# Side-chain changes in a minibinder against a MORN repeat variant

A tyrosine on a strand, with a proline and several basic residues nearby, marks the site considered here. The target is a MORN repeat variant from Chitinophagaceae, possibly one domain of a larger protein, and the binder has 93 residues. All structures and outcomes come from computational prediction and may differ from real binding.

Target sequence: MNQLFNLSNLRIPALTVVAMFLFWMNGSAQCKDYTISVKGDTLNCTDMKDMKQGKWIVRYEEVRGEPGYEEEGEFRNGKKEGPWRVYTLMGDVLAIEYYRWGNKHGKQQYFNAMGDMIREESWLAQNPEKPTETIEVYDVNDPKKVYLVEVKLEASSVAHGFWTIYEPGTGKVLRKENFILGKLDDGTGSANGIIKKDPNDPADANTTKKETPKEKVKPKEILDYEKKNAGKKKIKVRTGQTGG

Starting binder sequence: GADDYAGMTLAELQELLRELAEKYPEYADIIVPNVKSPEEIEEMDRIEQIYYYQELMDQTEDALYYDIPEEARPILTQIYIRADEELDELERQ

The binder's fifth helix runs from the target's strands around Y98 to a loop ending at P219. Its sixth helix lies along a target helix carrying E221, I222 and Y225. Changed positions always belong to the binder, and each candidate is made from, and compared with, the best design so far.

## The fifth helix and its surroundings

The first candidate combines I to V at position 47, E to Q at position 61 and E to M at position 85. I47 rests against target E81 and G82, while E61 only grazes target K107, K218, P219 and I222, and E85 grazes target Y225. Together, the changes seem favorable to predicted binding, and all three are carried forward. The binder shifts: V47 meets target E81 and R100, Q61 meets target P219, and M85 has no steady partner. Binder D45 trades its salt bridge with target R76 for one with R100, and binder K36 pairs with target E136. No single change can be credited.

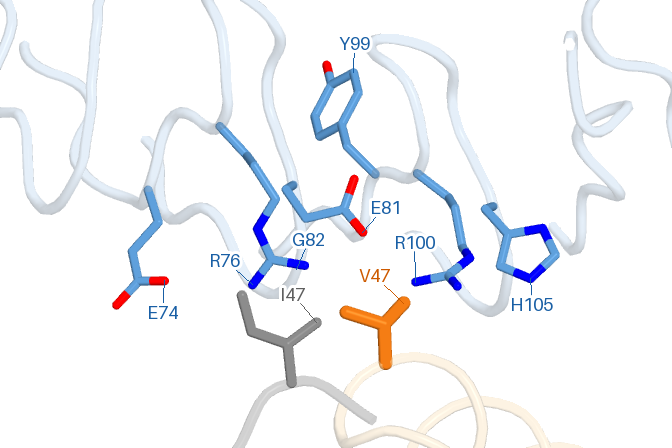
I to V at position 47 near target E81, G82 and R100, with the old side chain gray, the new one orange and target residues blue. These views use one predicted model apiece and draw its polar contacts as dashes; the text goes by what most predictions agree on, which may be fewer bonds.

The next change is Y to H at position 51, where the tyrosine lies against target H105 and G106. The predicted binding outlook is strongly negative. No reliable binding arrangement emerges, perhaps because the smaller, more polar ring covers this patch poorly.

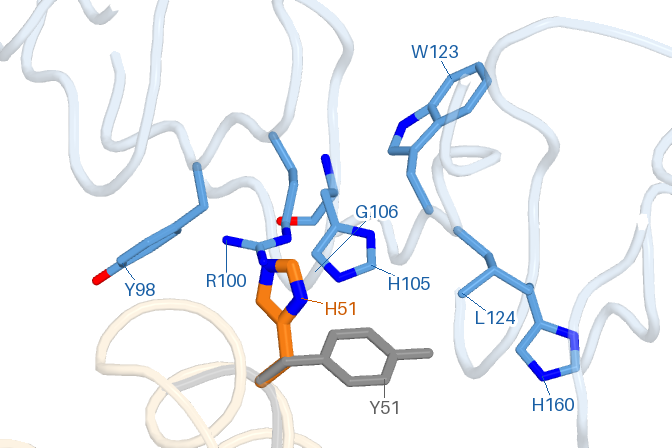
Y to H at position 51, overlaid on the earlier pose near target H105 and G106.

## The target helix and neighboring contacts

R to Y at position 73 replaces an arginine that forms a salt bridge with target E221. This candidate is predicted to bind far more loosely than the best design so far. Its placement is uncertain, and a neutral tyrosine could not supply the charge pairing.

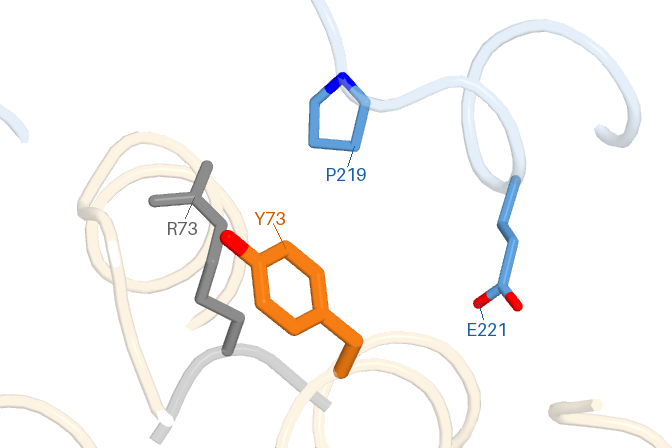
R to Y at position 73 beside target P219 and E221.

R to K at position 73 keeps a positive charge opposite the same glutamate. Modelled recognition of the target is much poorer. The lysine touches target E221 without forming the salt bridge, and the binder shifts. Both results suggest a need for arginine's reach and its broad, charged hydrogen-bonding group.

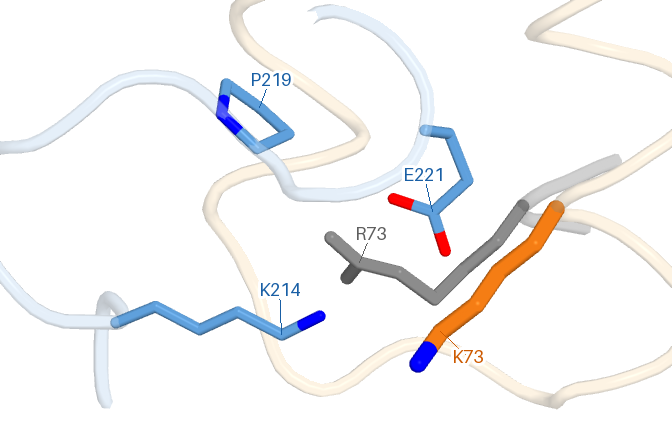
R to K at position 73 near target K214, P219 and E221.

D to W at position 62 alters a fifth-helix aspartate that touches target F162 and pairs with K176. The expected effect on binding is highly unfavorable. The binder adopts another pose, with the tryptophan against target T134, E136 and L148. Lost charge pairing and added bulk may both disfavor the earlier arrangement.

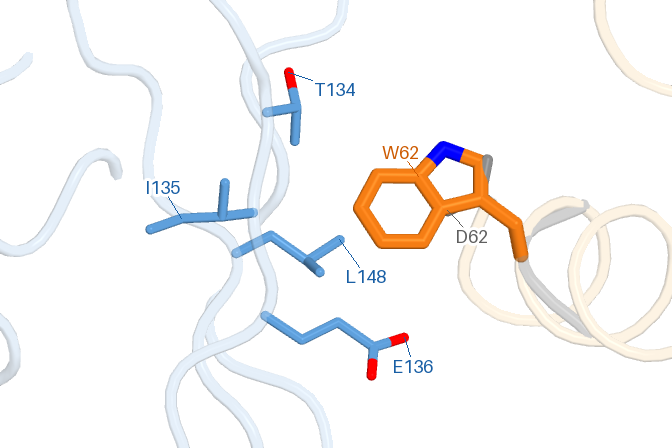
D to W at position 62, with the old binder overlaid on the new pose near target T134, E136 and L148.

D to I at position 84 replaces a residue that contacts and hydrogen-bonds to target Y225 and forms a salt bridge with K233. The change appears very unfavorable to predicted binding. The complex cannot be placed with confidence. Isoleucine might cover an aromatic ring, but it can make neither polar interaction, which plausibly explains the loss.

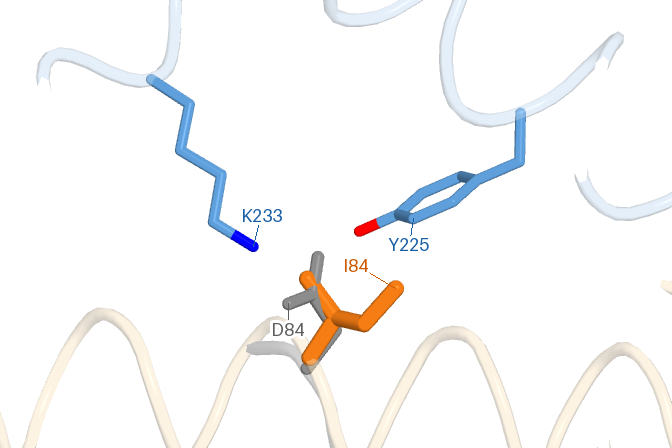
D to I at position 84, overlaid on the earlier pose beside target Y225 and K233.

Y to H at position 65 concerns a ring lying among target V173, V217, K218 and P219. The computed outlook for binding is sharply negative. No dependable pose is found. These valines, the proline and the lysine's hydrocarbon stem probably suit the larger, less polar tyrosine.

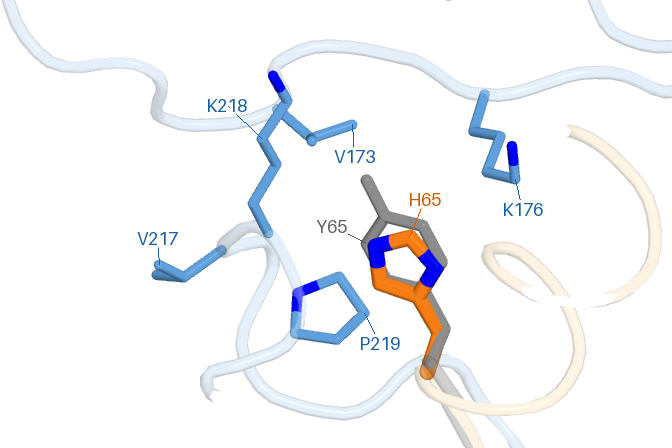
Y to H at position 65, overlaid on the earlier pose among target V173, V217, K218 and P219.

## The target strands and the binder's loops

One candidate joins D to E at position 58, T to V at position 77 and E to Y at position 91. D58 pairs with target K107 and touches F162, T77 rests on target E221, and E91 pairs with target R85 and hydrogen-bonds to Y98. Predicted binding is far looser than for the best design so far. The pose is unresolved. Losing the charge at position 91 is one possible cause, but the three effects cannot be separated.

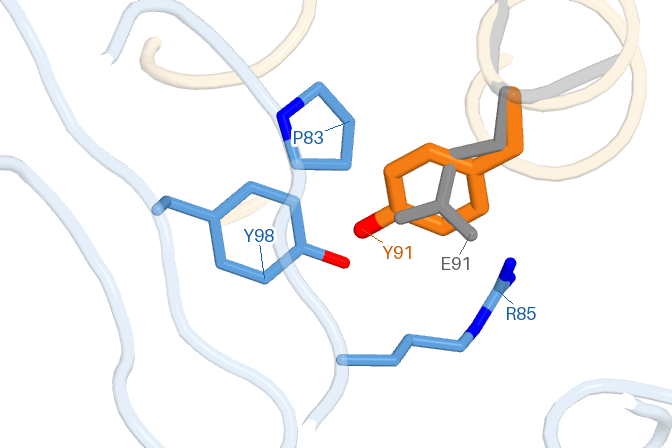
E to Y at position 91, overlaid on the earlier pose near target P83, R85 and Y98.

D to K at position 67 reverses the charge of a loop residue with no steady target partner. Recognition is predicted to be much poorer. The binder sits differently, yet the lysine also lacks a steady partner, so direct contacts do not explain the result.

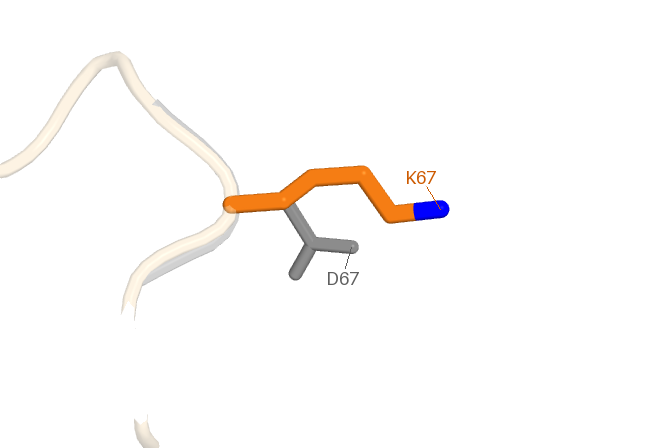
D to K at position 67, with the old binder overlaid on the new pose and no target residue close enough to draw.

I to M at position 50 changes a side chain resting on target P83 and Y98. The modelled effect on binding is favorable, and this candidate becomes the best design so far. Methionine keeps both partners. Its flexible, unbranched chain may fit the two rings more closely than isoleucine does.

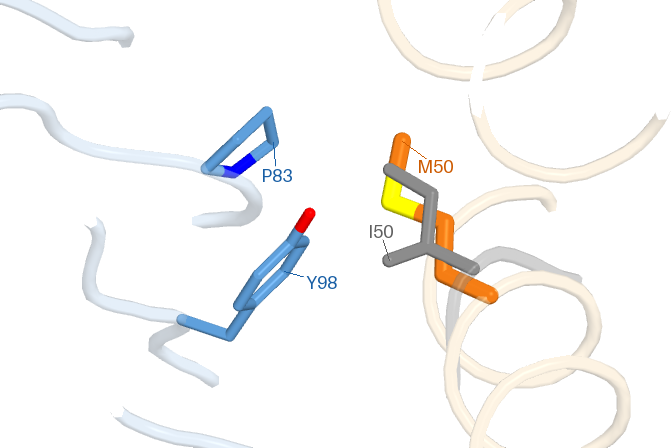
I to M at position 50 against target P83 and Y98.

Another candidate combines E to A at position 48, Y to F at position 51 and L to K at position 87. E48 pairs with target R100 and hydrogen-bonds to H105, Y51 lies against target H105 and G106, and L87 only brushes target Y98. The combination seems strongly unfavorable to predicted binding. A48 scarcely reaches target R100, F51 meets target Y98, R100 and H105, and K87 hydrogen-bonds to target Y98. Meanwhile, binder M50 loses target Y98 and binder D62 loses its salt bridge with target K176. The lost polar contacts may outweigh the new ones, though no change is isolated.

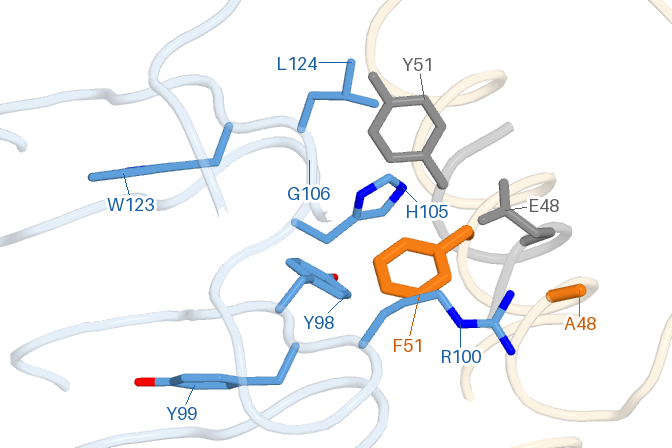
Y to F at position 51 and E to A at position 48 near target Y98, R100 and H105.

P to S at position 25, K to P at position 36 and D to L at position 45 are made together. P25 grazes target K209, while the loop residues K36 and D45 form salt bridges with target E136 and R100, respectively. The predicted binding outlook is very negative. No trustworthy placement results. Removing the charge pairs could be responsible, as could backbone effects of losing one proline and adding another.

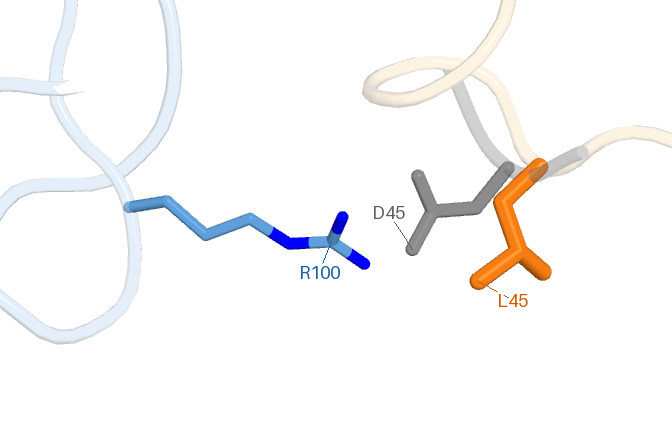
D to L at position 45, overlaid on the earlier pose beside target R100.

## The third and fifth helices

D to W at position 29 replaces a third-helix residue that touches target P143 and pairs with K209. Binding is expected to be far looser than for the best design so far. In a different pose, the tryptophan hydrogen-bonds to the backbone of target A29 and lies among target C31, C45, Q53, G54 and R76. The large ring may favor another surface at the expense of the established interface.

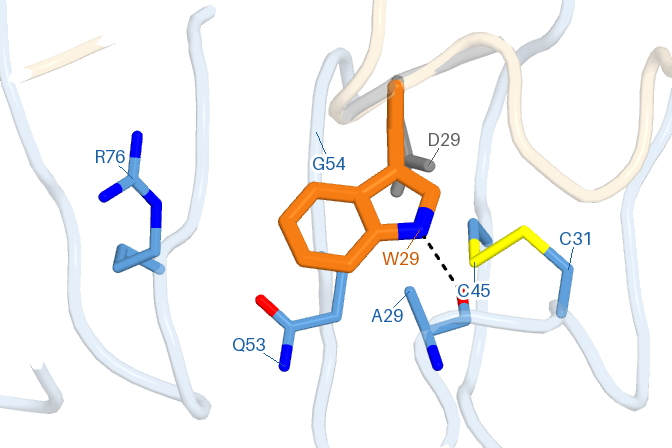
D to W at position 29, with the old binder overlaid on the new pose near target A29, C31, C45 and R76.

Q to R at position 54 changes a glutamine that lies against target K107 and hydrogen-bonds to its backbone. Computed recognition is much poorer. The arginine only skims target Y98 and K107, the binder shifts, and the salt bridges from binder K36 and D45 to target E136 and R100 disappear. A longer, positive side chain is probably ill suited beside a lysine.

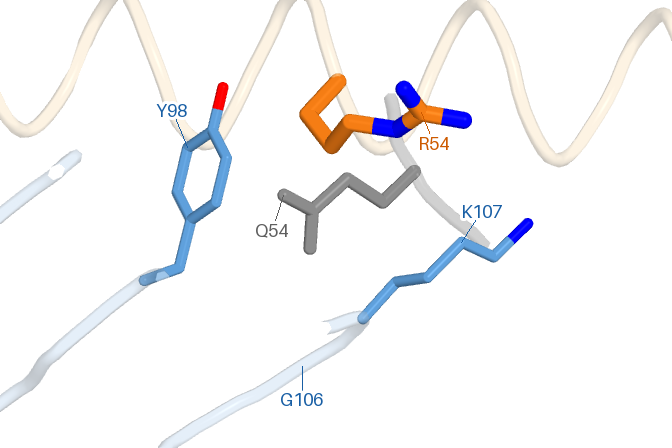
Q to R at position 54 near target Y98, G106 and K107.

V to I at position 47 restores the starting residue where valine touches target E81 and R100. The predicted effect on binding is favorable, and the change is kept. Isoleucine retains both partners, and binder Y65 gains a contact with target K216. The extra carbon may improve packing, which hints that the first candidate owed its gain to its other changes.

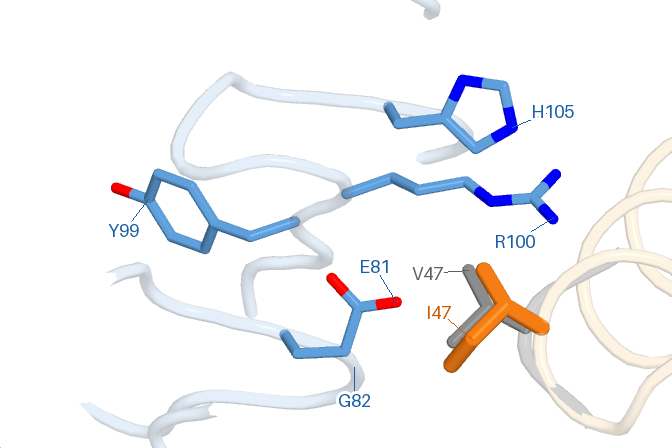
V to I at position 47 near target E81 and R100.

## The interface as a whole

This last candidate is the best overall, with a confidently modelled interface and much better predicted binding than the start. It retains I to M at position 50, E to Q at position 61 and E to M at position 85.

Final binder sequence: GADDYAGMTLAELQELLRELAEKYPEYADIIVPNVKSPEEIEEMDRIEQMYYYQELMDQTQDALYYDIPEEARPILTQIYIRADMELDELERQ

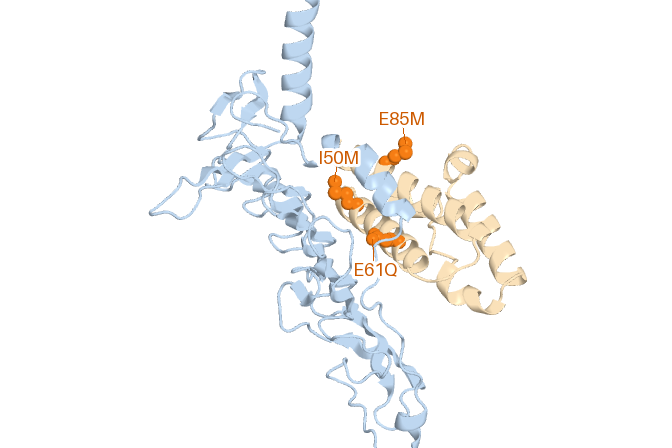
The final complex, with the target pale blue, the binder pale orange and side chains that differ from the start as orange spheres.

The predictions favor a binder that spans the target's strands and helix with fitted nonpolar side chains: isoleucine at position 47 against target E81 and R100, methionine at 50 on target P83 and Y98, and tyrosines at 51 and 65 against target H105 and the P219 loop. Binder L64, Y80 and I81 cover target I222 and Y225 in the model, although they are never varied.

Around these, the predictions favor arginine at position 73 for target E221, aspartate at 62 for target K176, aspartate at 84 for target Y225 and K233, and glutamine at 54 for the backbone of target K107. Binder acids at 45, 48, 58 and 91 also meet basic target residues, but are changed only in combinations. The changes predicted to be worth avoiding are histidine for either tested tyrosine, nonpolar or aromatic residues in place of salt bridges, lysine at 73, and added positive charge at 54 or 67.